# Mutating a minibinder against an HPt domain protein

The target is an HPt domain-containing protein from Pseudomonadota.

Target sequence: MNKNDNKTTTTIPTYKVGVDATFLHGIIDGDKQFEKELLNIFCENAHRNMVRMQECINNNDNNGWYMATHAFKGASASIGAFDLAKALEKAQKRQDATAEEKKAMLQEIRDEFRYVLDFINEELLGMS

Starting binder: QKKEDEKKEKKIKKMLKKLEKLLAKLIELKKKGSDPEEIKKVKREFLLQALRLFNEARERSEEIDIADELLKAIKKQ

Every structure and binding effect described here is a computed prediction, not a measurement.

## L51V

L51, on the binder's second helix, packs against the target's L38, I41, A75 and S78. Here's the deal with L51V: it is predicted to bind worse. No reliable pose emerges, perhaps because valine is too short to fill this mostly hydrophobic patch.

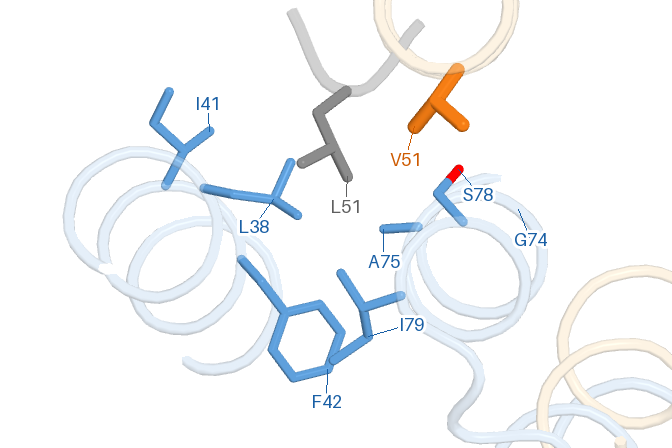
L51V overlaid on the parent's pose, with the old side chain gray, the new one orange, and target residues including L38, I41 and A75 blue. These views use one predicted model apiece and draw its polar contacts as dashes; the text goes by what most predictions agree on, which may be fewer bonds.

## K40R/L47F/I64K

The binder's K40 forms a salt bridge with target D29, L47 touches target I27 and S78, and I64 rests on target H70. This mutant is thought to be less able to bind. Its placement is uncertain, and no single mutation can be blamed.

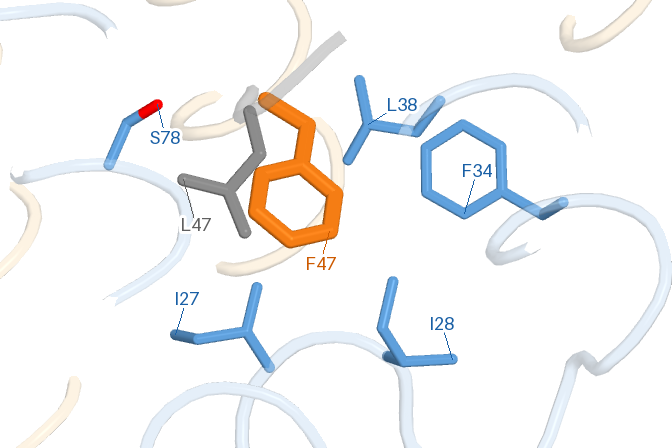
L47F with target I27, I28, F34, L38 and S78.

## L47V

L47 lies against the target's I27 and S78. My read on L47V: probably no real difference in affinity. Valine keeps I27 and trades S78 for target L38, apparently an even exchange. The parent sequence stays.

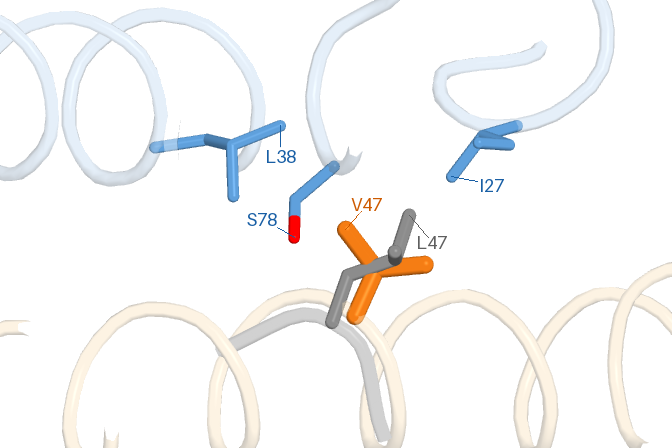
L47V with target I27, L38 and S78.

## L48I

Next door, L48 contacts the target's F34, E37 and L38. With L48I in place, the binder is predicted to match the parent sequence. Isoleucine keeps those partners and adds target I41, so either isomer seems to fit. Leucine is retained.

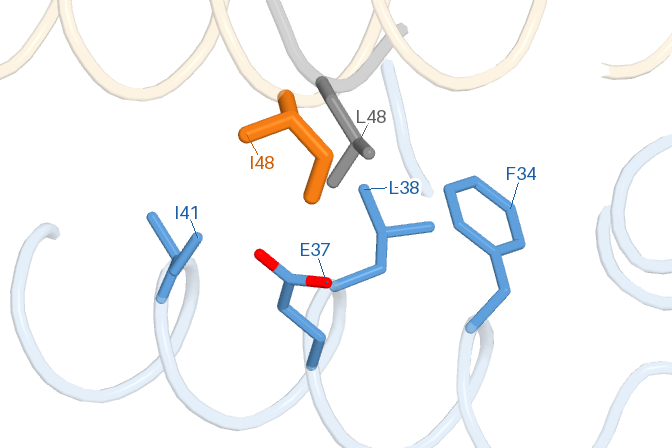
L48I with target F34, E37, L38 and I41.

## K75P

Near the end of the binder's third helix, K75 leans on target F23 and F82. From what the model says, K75P likely has no effect on binding, and it is not adopted. Proline makes no lasting target contact, suggesting that the lysine contributes little.

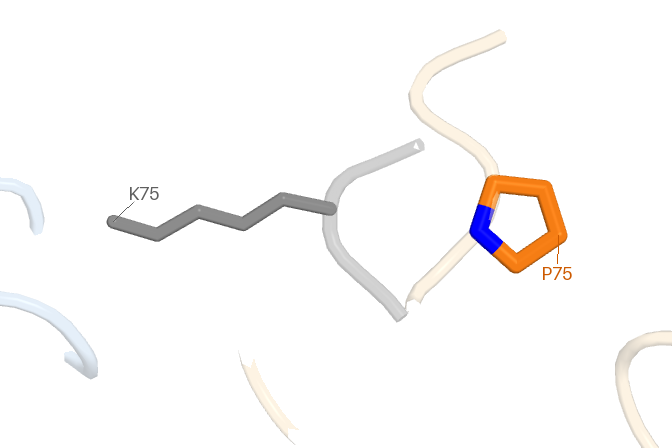
K75P, with the old binder overlaid on the new pose and no target residue close enough to draw.

## L47F

This mutant puts phenylalanine alone at position 47, where leucine meets target I27 and S78. Carrying L47F, the binder is probably much stronger, and it becomes the parent sequence.

The ring keeps both partners and reaches target F23, plausibly filling hydrophobic space that leucine left open. Binder L51 also gains target F42, and binder D68 pairs with target K73. The earlier triple mutant's loss therefore probably involved K40R, I64K or the combination.

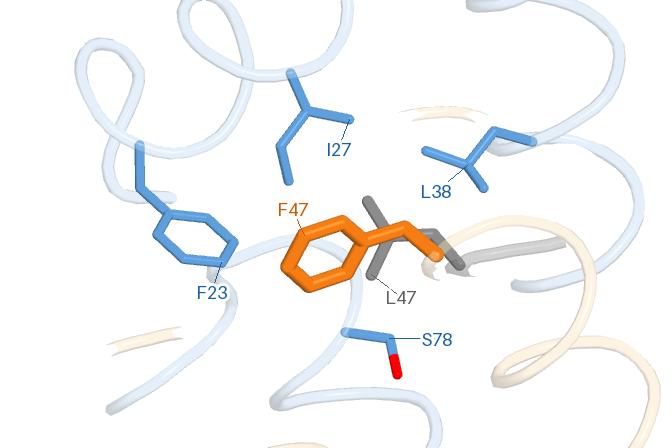
L47F with target F23, I27, L38 and S78.

## L48I/R52E/E59P

Binder L48 touches target F34 and E37, binder R52 forms a salt bridge with that same glutamate, and loop residue E59 grazes target R52 and M67. The upshot is that this mutant is predicted to bind about the same, so it is set aside. I48 keeps its partners while E52 loses the bridge, which may therefore be dispensable, though the other mutations could mask a cost.

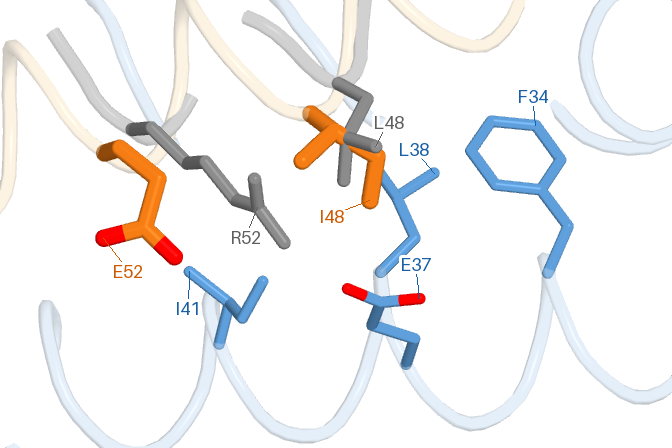
L48I and R52E with target F34, E37, L38 and I41.

## R58P

R58, in the loop between the binder's second and third helices, packs on target A71 and R48, close to the latter's positive charge. R58P is thought to leave the binder less able to bind. Proline only brushes target R52 and M67, and binder F54 loses target A75. Lost packing or a constrained loop may outweigh any relief from repulsion.

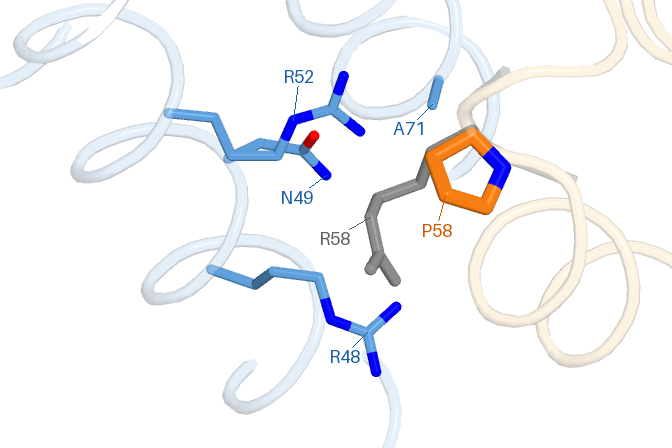
R58P with target R48, N49, R52 and A71.

## R44E

The binder's R44 packs against target I27, I28 and F34, hydrogen-bonds to the I28 backbone and forms a salt bridge with target D31. My read on R44E: probably a large loss in affinity. The model finds no dependable pose. Glutamate cannot donate that hydrogen bond, and it would bring negative charge toward D31.

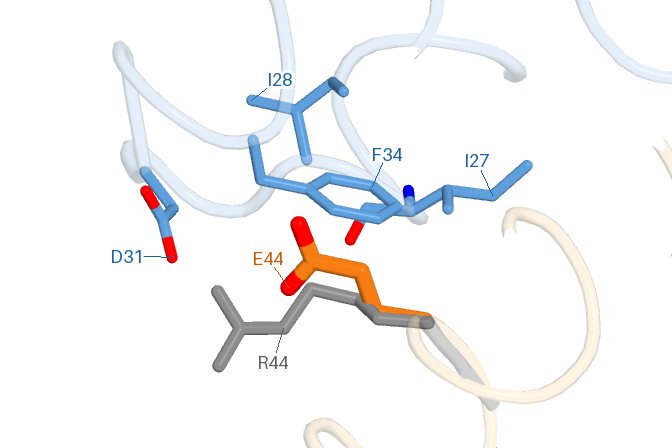
R44E overlaid on the parent's pose, with target I27, I28, D31 and F34.

## R58E/S61V/D65N

Binder R58 lies against target R48 and A71, S61 touches target M67, and D65 hydrogen-bonds to target H70. With these mutations, the binder is expected to underperform the parent sequence. V61 and N65 preserve their contacts, but E58 merely skims M67 and forms no salt bridge with R48. Binder I64 also loses A71. The individual effects cannot be separated.

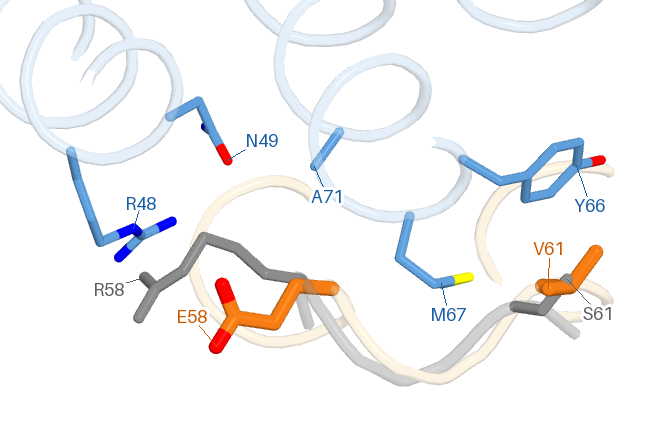
R58E and S61V with target R48, N49, Y66, M67 and A71.

## R58N

Here a small, neutral side chain replaces the arginine beside target R48 and A71. The model says R58N likely enhances binding, making this the new parent sequence. The like-charge pairing disappears, and a backbone hydrogen bond links N58 with target R52. Since proline also removed the charge, asparagine's advantage may lie in the loop shape it allows.

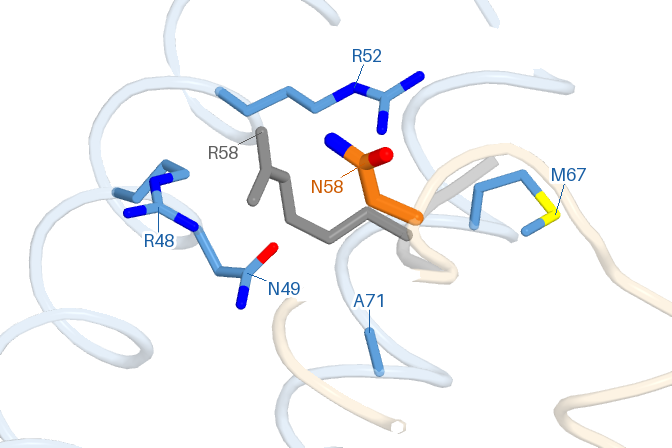
R58N with target R48, N49, R52, M67 and A71.

## I12V

I12, on the binder's first helix, has no persistent contact with the target. Carrying I12V, the binder is probably no different in strength. Valine stays off the interface too, as expected for a small change at this position, and is not kept.

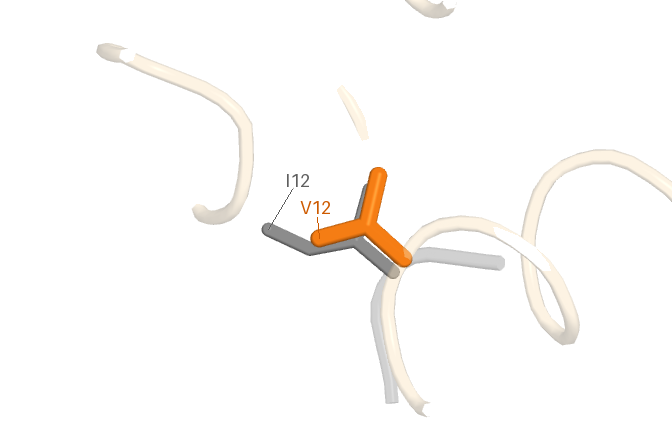
I12V, with no target residue near enough to draw.

## L71H

On the binder's third helix, L71 covers the target's A77 and S78. The deal with L71H is that it is predicted to bind far worse, with no trustworthy pose. These small target residues probably suit a nonpolar cover better than histidine's rigid, polar ring.

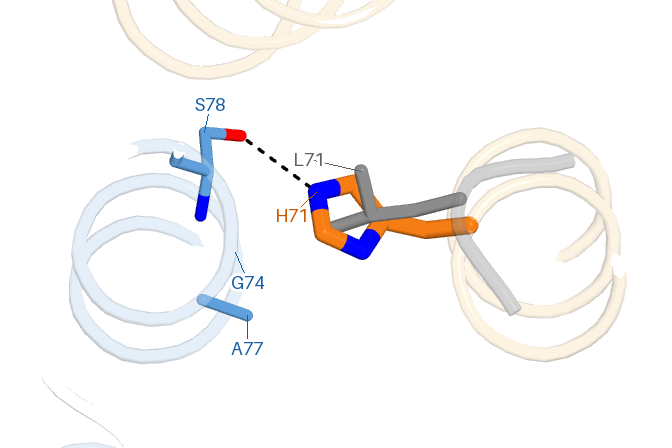
L71H with target G74, A77 and S78.

## F47V

The binder's F47 touches target F23, I27 and S78. F47V is thought to leave it less able to bind. Valine contacts target I27, L38 and S78 but misses F23. Leucine missed it as well, supporting the idea that the ring's reach matters.

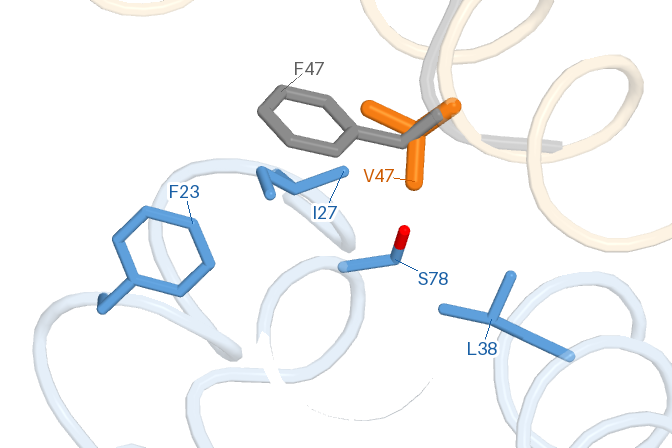
F47V with target F23, I27, L38 and S78.

## L51Y

Binder L51 now sits among target L38, I41, F42 and A75. My read on L51Y: probably a steep drop in affinity.

Tyrosine adds target S78 and I79 and hydrogen-bonds to the A75 backbone. But binder F47 loses target F23, and binder R44 loses its bond to the target's I28 backbone. The bulky ring may dislodge its neighbors; together with L51V, this suggests a site sized for leucine.

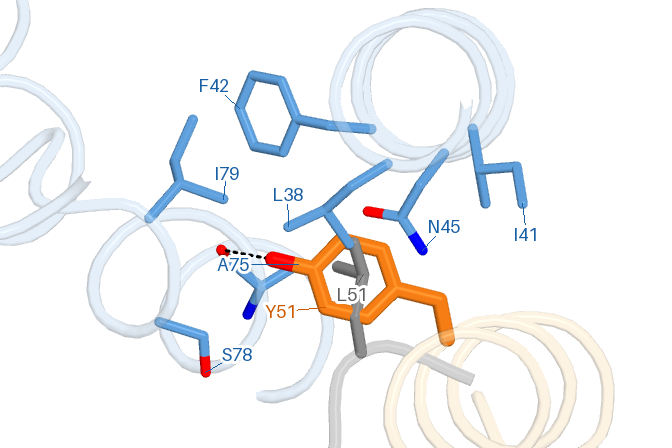
L51Y with target L38, I41, F42, A75, S78 and I79.

## R60P

The binder's loop residue R60 only grazes target M67. With R60P in place, the binder is predicted to fall far behind the parent sequence. Proline packs against M67, but binder S61 loses that contact, I64 loses target A71, and E59 loses its salt bridge with target R52. Proline may reshape the turn into the third helix.

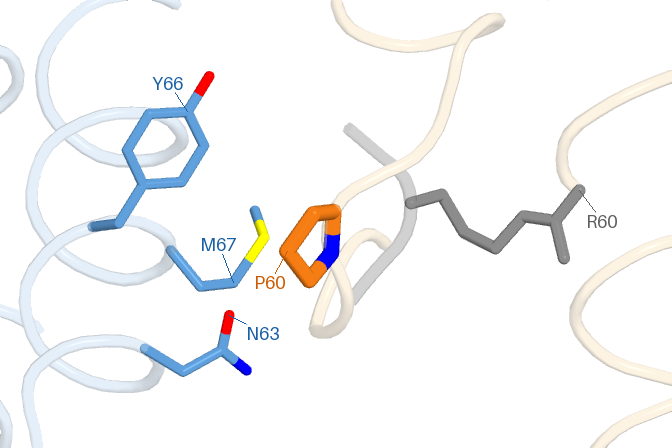
R60P, with the old binder overlaid on the new pose, beside target N63, Y66 and M67.

## N58P/D68K/L70F

Binder N58 has a backbone hydrogen bond with target R52, D68 pairs with target K73, and L70 has no regular target partner. According to the model, this trio likely diminishes binding sharply.

P58 touches R52 without the hydrogen bond, K68 gives up the salt bridge, and F70 stays off the target. Binder F47 and L51 also lose target F23 and F42, respectively. Both the proline and the charge reversal are plausible causes, but neither is isolated here.

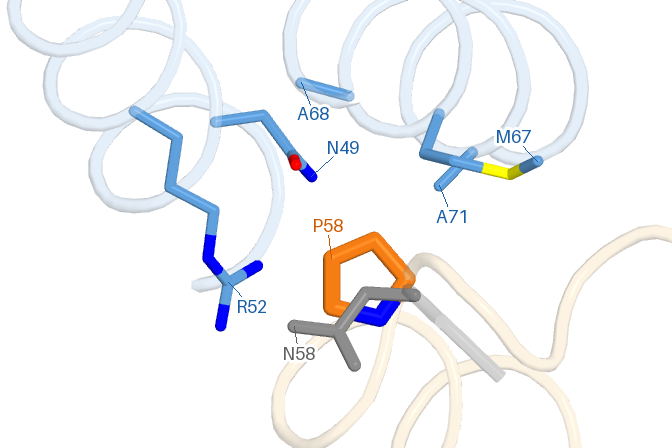
N58P with target N49, R52, M67, A68 and A71.

## R60P/L70F/L71H

Binder R60 brushes target M67, L70 makes no stable target contact, and L71 lies over target A77 and S78. Carrying all three mutations, the binder is probably much weaker, and its pose is unresolved. R60P and L71H each brought a large predicted loss alone, so this says little about L70F.

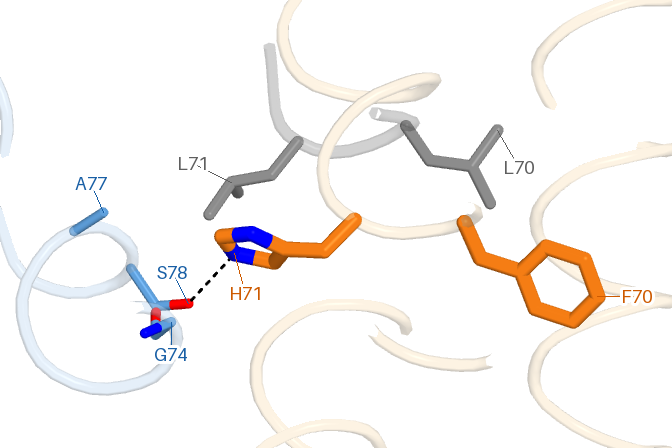
L71H and L70F with target G74, A77 and S78.

## E9K/K43R/F54Y

Binder E9 is off the interface, K43 skims target G26 and I27, and F54 lies against target G74 and A75. Here's the deal: this mutant is predicted to bind better, and all three mutations are kept. Y54 has the same partners as phenylalanine, while K9 and R43 make no sustained target contact. The contacts don't explain the gain, and no one mutation can take credit.

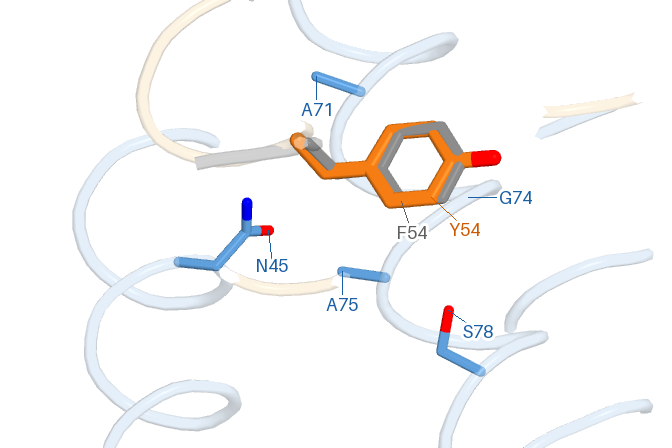
F54Y with target N45, A71, G74, A75 and S78.

## What this target wants

The best design overall carries E9K/K43R/L47F/F54Y/R58N and is predicted to bind far better than the starting binder, with a confidently modelled interface.

Final binder: QKKEDEKKKKKIKKMLKKLEKLLAKLIELKKKGSDPEEIKKVRREFFLQALRLYNEANERSEEIDIADELLKAIKKQ

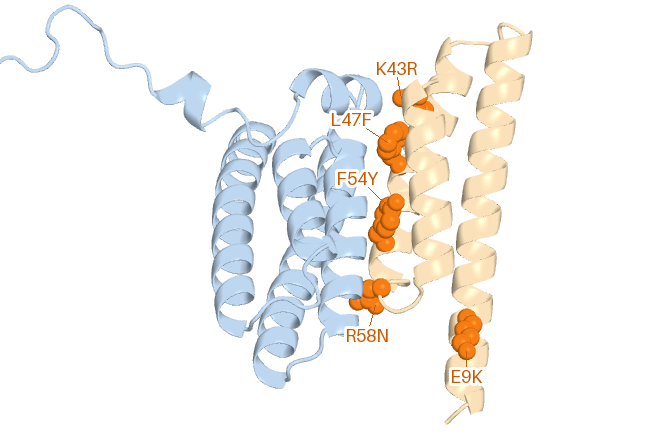
The final complex, with the target pale blue, the binder pale orange and side chains that differ from the start as orange spheres.

The predictions favor a hydrophobic core on the binder's second helix: phenylalanine at 47 reaching target F23, leucine or isoleucine at 48 against target F34, and leucine at 51 among target L38, I41 and F42. An aromatic ring at 54 covers target G74 and A75, while leucine at 71 extends the nonpolar face over target A77 and S78.

Around that core, they favor arginine at binder position 44, near the target's acidic D29/D31 loop, and asparagine at 58, near target R52. They argue against an acid at 44, a smaller side chain at 47, valine or tyrosine at 51, histidine at 71, and proline at 58 or 60. Extra contacts at one position appear to be worth little if the neighbors lose theirs.